Fitting a nanobody to an ArsR/SmtB family transcription factor

A surface that mixes charged side chains, hydrophobic patches and exposed backbone poses a chemical problem: a binder must cover the nonpolar parts while finding partners for the polar groups it buries. Such a site, formed mostly of helices and loops, lies on a metalloregulator ArsR/SmtB family transcription factor from Halieaceae. All structures here are modeled, so every effect on binding is a prediction rather than a measurement.

The target, possibly one domain of the protein: MDAHQVFSVLANETRLRCLNLVLRYDEICVCELVDTLGISQPTVSKALSALKQAGILADRRDARWTYYRKNPAMPEWIGAIVSSTLRHLRHLEPYRGDSDRFVPQMAMGGGGKCAV

The starting nanobody: QVKLEESGGGSVQAGGSLRLSCAASGHISSDHVMGWFRQVPGKEREGVARIKVSSGYTWYADSVRDRFTISQDNAKNTVYLQMNSLKLEDTAIYYCTLMELPDDIFERVKDVWGQGTQVTVSS

Here is the predicted structure of the unmutated complex.
Amino acid sequence: MDAHQVFSVLANETRLRCLNLVLRYDEICVCELVDTLGISQPTVSKALSALKQAGILADRRDARWTYYRKNPAMPEWIGAIVSSTLRHLRHLEPYRGDSDRFVPQMAMGGGGKCAV
Amino acid sequence: QVKLEESGGGSVQAGGSLRLSCAASGHISSDHVMGWFRQVPGKEREGVARIKVSSGYTWYADSVRDRFTISQDNAKNTVYLQMNSLKLEDTAIYYCTLMELPDDIFERVKDVWGQGTQVTVSS
Repeated sequence: MDAHQVFSVLANETRLRCLNLVLRYDEICVCELVDTLGISQPTVSKALSALKQAGILADRRDARWTYYRKNPAMPEWIGAIVSSTLRHLRHLEPYRGDSDRFVPQMAMGGGGKCAV
Repeated sequence: QVKLEESGGGSVQAGGSLRLSCAASGHISSDHVMGWFRQVPGKEREGVARIKVSSGYTWYADSVRDRFTISQDNAKNTVYLQMNSLKLEDTAIYYCTLMELPDDIFERVKDVWGQGTQVTVSS
């Protein structure tokens, strides 16, 4: 992944809104993001897939649900960019409002099931 | 380290009400989620209700929606669970929980659990 591809992935409001929530928690289900963002599941799924392809997020599946978390193999320079960006964004709309409305539904140990 | 002090459990007849309290003390990050899980012996824990303390937004399990209400007293770092129209199946140990969200995205979420309080509903 070269540098301009990373910045291209981050230059998208929907992707940044997803990233802001996922990186604050150990793991988030796609359904929780859809509920909080008020954005269609296909659009949210596309955004998350792009962040995965960029090496920022990792996913896992549990039955029919997909969960996203920080990629443990995320390159340090990408992590620095993302961390600095989100530290600023968390105080700005729509990211602050997204965070305020998000109430995690995790069951146990952060690997919960989606309750929708 | 954050500590949780639960109170308000006990025995009540079906159709009755109870109010649980959970006070958090210690060094708590500005962004945290509080709530309750419950466990019937021999079964897995299940979520009951949660509140994002900074915003007041709530979540309820379907089994308790419209009967239970979670609320907060911001000045005391305390949350309350008002349990109305109690049923036999609400009998469980209720655990207060607190989830801290660190400012650094590379630090893990911290989960804190209370010691639990027994709620018993009888016919």

Numbering is sequential along each chain and follows no antibody scheme. Each trial makes substitutions in the template, the best design so far, and is compared with it.

1. Asparagine in place of binder Asp31 (CDR1), with methionine in place of Leu101 (CDR3), leaves predicted binding about the same. The salt bridge from position 31 to target Arg24 disappears. Methionine packs against target Tyr25 as leucine does, but lacks its backbone hydrogen bond to Arg24. New contacts from binder Lys52 to target Asp100 and Phe102 may compensate. The template is unchanged.

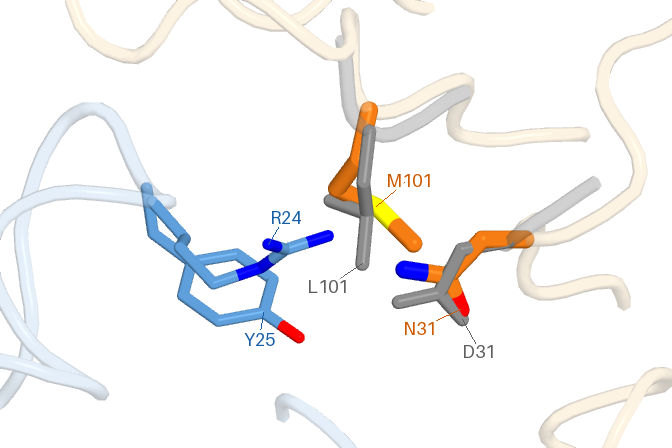
Asn31 and Met101 near target Arg24 and Tyr25, with old side chains gray, new ones orange and target residues blue. Here and below, any dashes link polar atoms that lie close in one sampled model; the text follows the consensus of the predictions, so the two can differ.

2. With serine in place of binder Asp31 and valine in place of Arg50 (CDR2), predicted binding is far weaker. No reliable bound arrangement emerges. In the template, Asp31 pairs with target Arg24, and Arg50 hydrogen-bonds to the backbone of target Pro104, which a valine side chain cannot do. The two effects cannot be separated, and both substitutions are discarded.

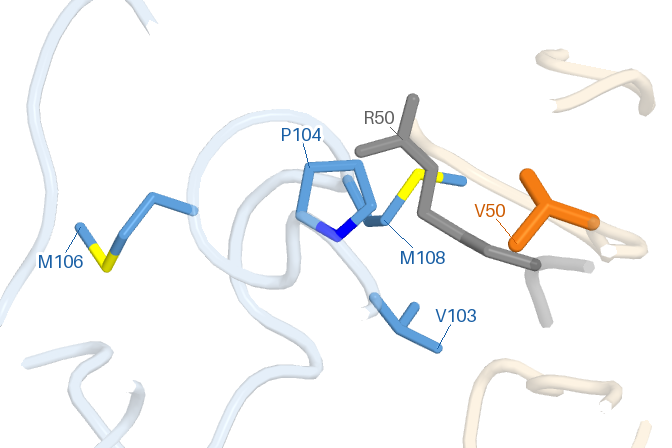
Valine in place of Arg50, with target Val103, Pro104, Met106 and Met108.

3. Glutamine in place of binder Lys52 (CDR2), together with histidine in place of Val109 (CDR3), is predicted to impair binding severely. Lysine hydrogen-bonds to target Tyr25 and the Ser99 backbone, whereas the shorter glutamine hardly reaches them. Histidine still packs on and hydrogen-bonds to target Asp26, but loses valine's packing on Tyr25. Either disturbance around this tyrosine could be responsible, and neither substitution is kept.

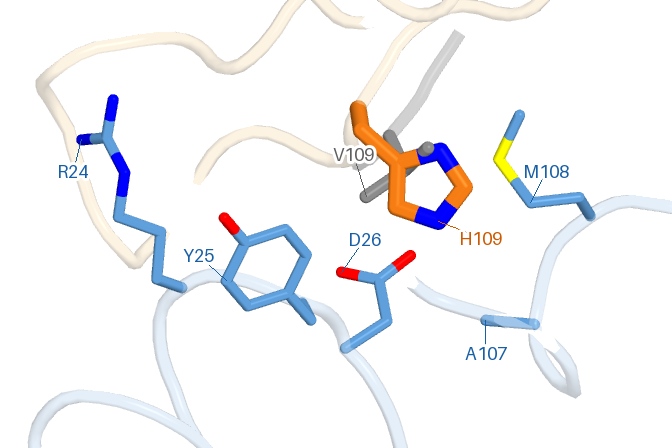
Histidine in place of Val109, with target Arg24, Tyr25 and Asp26.

4. Two CDR3 substitutions, serine in place of binder Arg108 and arginine in place of Lys110, have little effect on predicted affinity. Serine gives up the salt bridge to target Asp26, while position 110 has no lasting contact in either form. The bridge may contribute little, or a new backbone hydrogen bond from binder Asp103 to target Arg90 may offset its loss. The template stands.

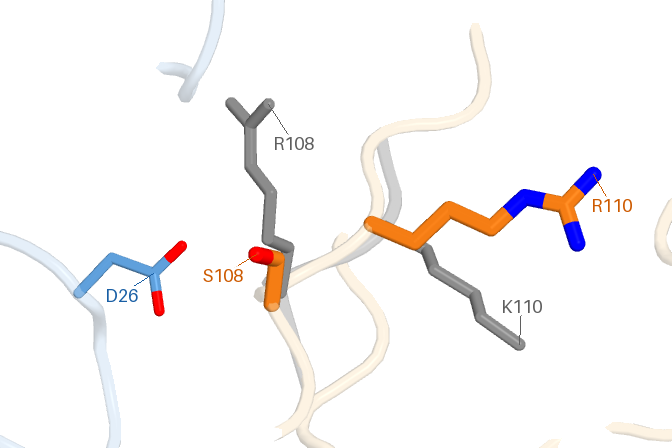
Ser108 and Arg110, shown with target Asp26.

5. Arginine in place of binder Thr58 (CDR2), with glutamine in place of Met99 (CDR3), is expected to reduce affinity. Position 58 only grazes target Val103 either way. Methionine packs on target Tyr25, Pro104 and Met106; glutamine keeps only the first and adds Met108, while binder Val109 loses its hold on target Asp26. A polar amide may suit this nonpolar patch poorly, although it is not tested alone. The pair is rejected.

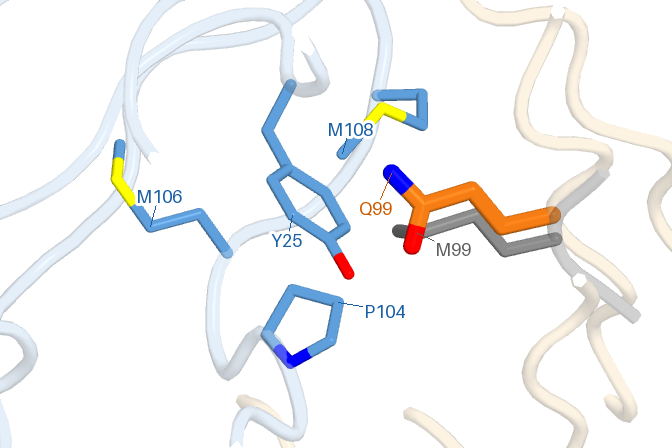
Glutamine in place of Met99, with target Tyr25, Pro104, Met106 and Met108.

6. With valine in place of binder Leu101, predicted affinity increases. Leucine packs on target Tyr25 and makes a backbone hydrogen bond to Arg24. Valine loses that bond but packs against both residues, and binder Lys52 gains a hydrogen bond to the target Phe102 backbone. The compact side chain may fit more closely than leucine or the methionine of trial 1. This design becomes the template.

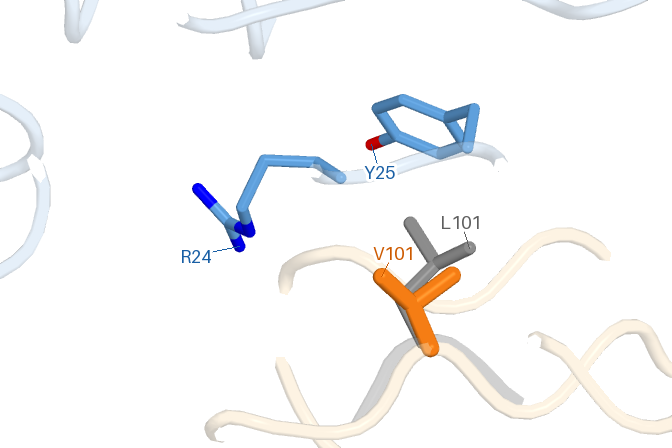
Valine in place of Leu101, beside target Arg24 and Tyr25.

7. Phenylalanine in place of binder Thr58 makes no appreciable difference to predicted binding. Like threonine, the ring merely brushes target Val103, so the added hydrophobic surface apparently finds nothing to cover. Threonine stays.

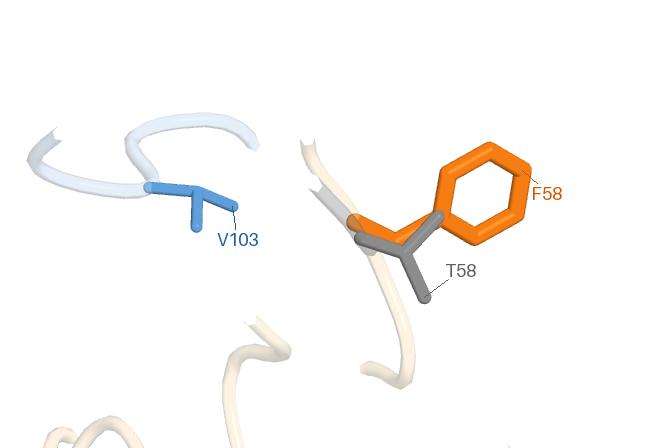
Phenylalanine in place of Thr58, with target Val103.

8. Glutamine in place of binder Asp31 leaves predicted affinity essentially level. In the current template, aspartate forms salt bridges with target Arg24 and Arg96 and a backbone hydrogen bond to Tyr25, all of which glutamine loses. Binder Lys52 gains packing on target Asp100, and binder Trp59 a hydrogen bond to target Gln105. These may compensate, or the bridges may be worth little, as is common near solvent. Aspartate is retained.

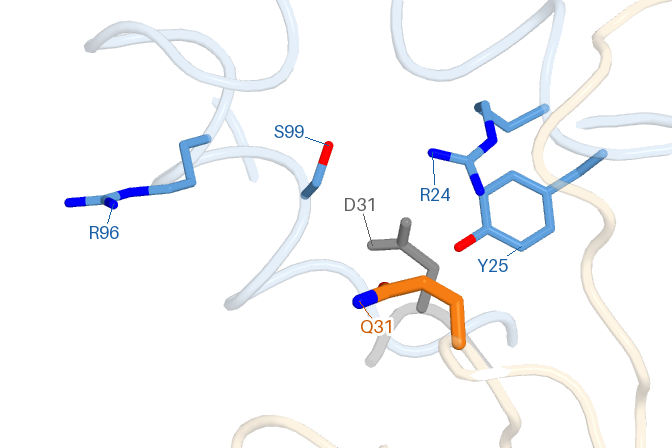
Glutamine in place of Asp31, with target Arg24, Tyr25 and Arg96.

9. Glutamate in place of binder Ser55 (CDR2) is predicted to impair binding. Serine packs against target Asp100 and hydrogen-bonds to its backbone. Glutamate keeps the packing, but loses the bond and brings two negative charges together. Both changes plausibly contribute, and serine remains.

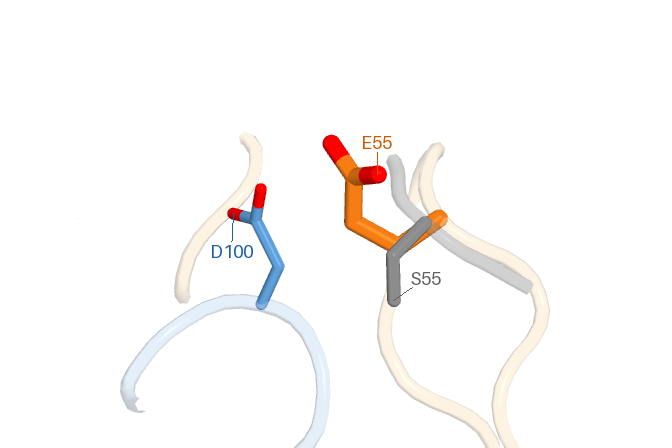
Glutamate in place of Ser55, beside target Asp100.

10. With phenylalanine in place of binder Tyr57 (CDR2), predicted binding is much as before. The ring still packs on target Arg101, though no longer on Asp100. Elsewhere, binder Phe37 gains packing on target Met106, while binder Arg50 and Asp111 lose contacts with target Met106 and Met108, respectively. The hydroxyl appears dispensable, but the template keeps tyrosine.

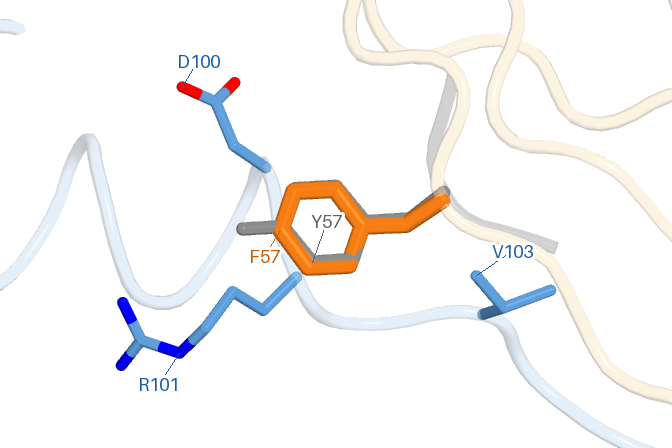
Phenylalanine in place of Tyr57, with target Asp100, Arg101 and Val103.

11. Arginine in place of binder Ser54 (CDR2), with leucine in place of Phe106 (CDR3), is expected to enhance affinity. Serine scarcely meets target Asp100, and arginine makes no persistent contact. Leucine preserves phenylalanine's packing on target Gly79 and Ser83, and exchanges packing on Lys70 for a backbone hydrogen bond to it. Binder Ile105 gains packing on target Arg24 and Leu86, and binder Met99 on target Tyr25, although two hydrogen bonds to the backbone of target Met106 and Met108 disappear. CDR3 may be better seated, but neither substitution can be credited alone. Both enter the template.

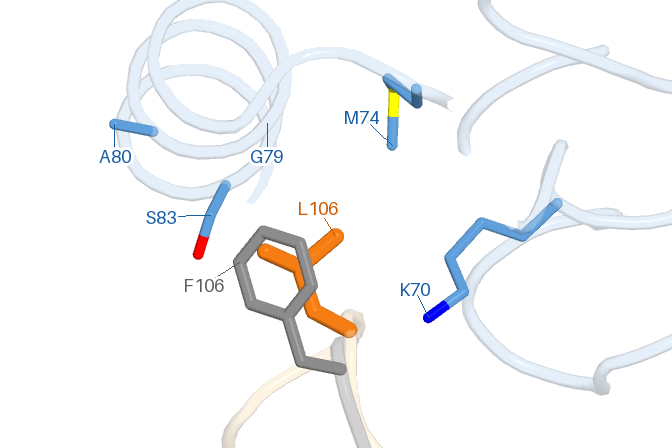
Leucine in place of Phe106, with target Lys70, Gly79 and Ser83.

12. When methionine stands in place of binder Trp59 (CDR2), predicted binding is stronger. Tryptophan packs on target Val103 and Gln105 and hydrogen-bonds to the latter. Methionine forfeits the bond but lies along the whole stretch from Val103 to Met106. Binder Arg50 also gains packing on target Val103 and a hydrogen bond to the Gln105 backbone. A flexible chain probably follows this loop better than a rigid indole. Met59 is carried forward.

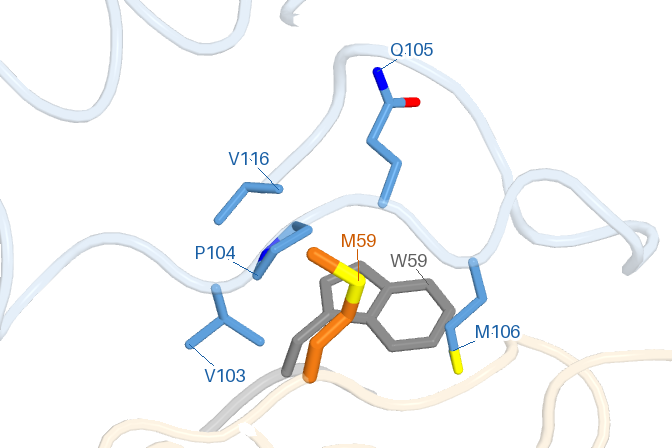
Methionine in place of Trp59, with target Val103, Pro104, Gln105 and Met106.

13. Lysine in place of binder Arg108 barely alters predicted affinity. It keeps the packing on target Asp26 but not the salt bridge, and binder Asp103 again gains a backbone hydrogen bond to target Arg90. As in trial 4, the bridge seems expendable. The template is unchanged.

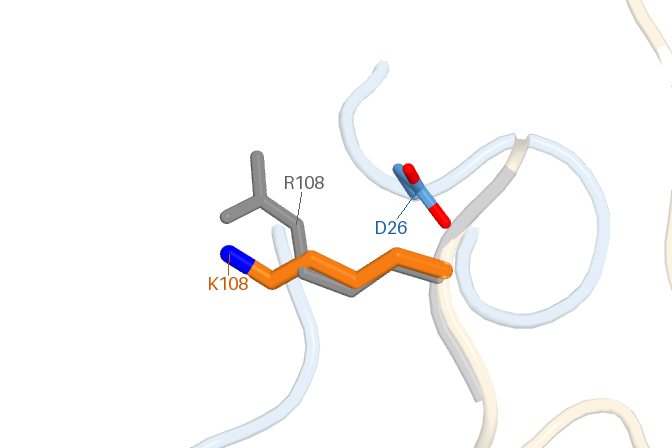
Lysine in place of Arg108, beside target Asp26.

14. Predicted binding holds steady with threonine in place of binder Asp103 (CDR3). The salt bridge to target Arg90 is lost, as is packing by binder framework residues Phe37 and Trp113 on target Met108. The contacts do not explain why these losses cost so little. Aspartate stays.

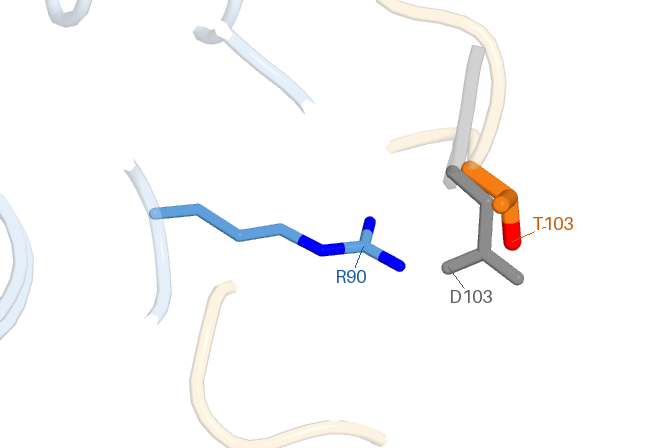
Threonine in place of Asp103, with target Arg90.

15. With tyrosine in place of binder Ser55, predicted affinity decreases sharply. Tyrosine packs on target Asp100 but, like glutamate, loses the hydrogen bond to its backbone. Since tyrosine is neutral, repulsion cannot explain both results; the shared features are the missing bond and greater bulk. The substitution is discarded.

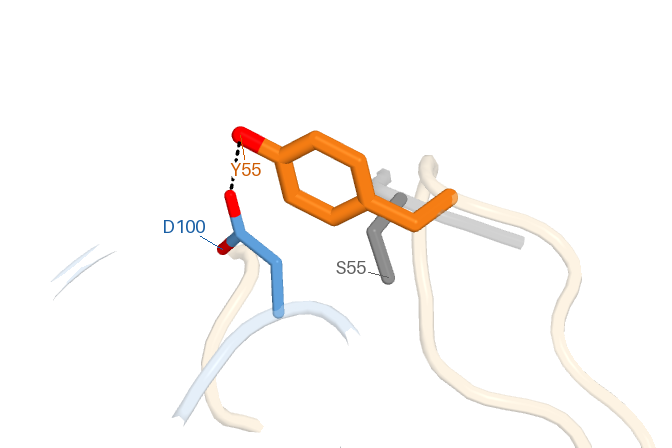
Tyrosine in place of Ser55, beside target Asp100.

16. Asparagine in place of binder Asp104 (CDR3) is predicted neither to improve nor to impair binding appreciably. Both residues make only glancing contact with target Ser83, so the charge seems unimportant. The template stands.

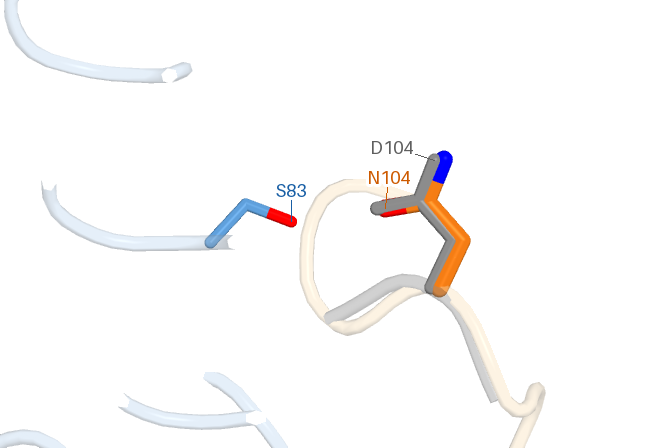
Asparagine in place of Asp104, with target Ser83.

17. Tryptophan in place of binder Tyr57 gives similar predicted affinity. Like phenylalanine, it packs on target Arg101 and loses contact with Asp100, suggesting that any of the three rings serves. Tyrosine is retained.

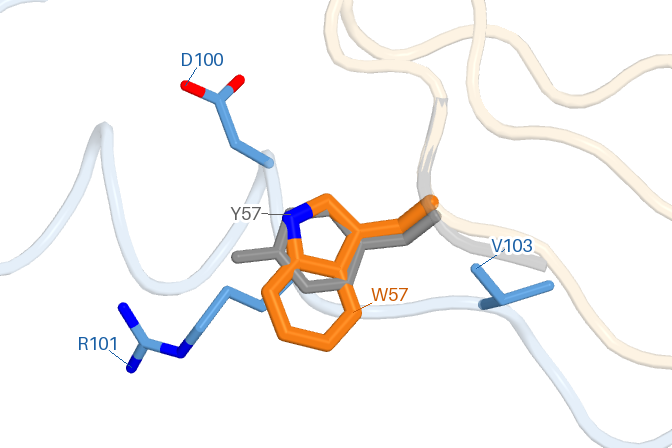
Tryptophan in place of Tyr57, with target Asp100, Arg101 and Val103.

The best design is that of trial 12, carrying Arg54, Met59, Val101 and Leu106. Its interface is modeled with confidence, and its predicted binding is far stronger than that of the starting nanobody.

Final sequence: QVKLEESGGGSVQAGGSLRLSCAASGHISSDHVMGWFRQVPGKEREGVARIKVRSGYTMYADSVRDRFTISQDNAKNTVYLQMNSLKLEDTAIYYCTLMEVPDDILERVKDVWGQGTQVTVSS

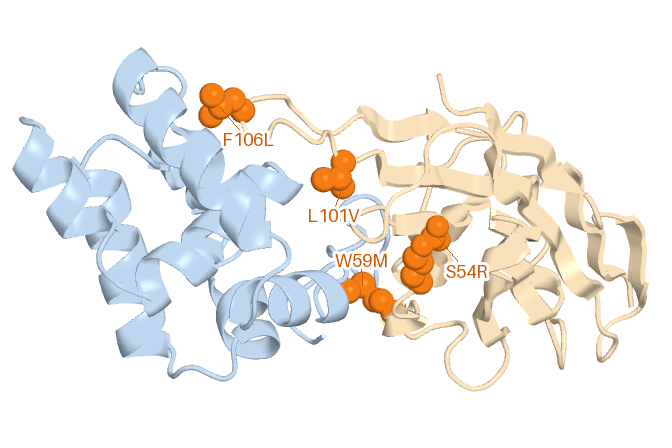
The final complex, with the target pale blue, the binder pale orange and side chains that differ from the start as orange spheres.

Against this target, the predictions favor close packing by aliphatic side chains: valine at binder position 101 against target Arg24 and Tyr25, and flexible methionine at 59 along target Val103 to Met106. Binder Ile105 and Leu106 cover the helical surface around target Ser83, though leucine is tested only alongside Arg54. Binder position 57 accepts any of the aromatic rings tried against target Arg101.

The predictions also favor small, hydrogen-bonding serine at binder position 55, facing the target Asp100 backbone; acidic or bulky replacements are best avoided. Binder Arg50 and Lys52, which bond to the target backbone, and Met99 and Val109, which pack on target Tyr25, are prudent to keep, although the evidence for each comes from paired substitutions. By contrast, the salt bridges from binder positions 31, 103 and 108 can each be lost with little predicted cost. The modeled site appears to reward fit and hydrogen bonds to its backbone more than charge pairing.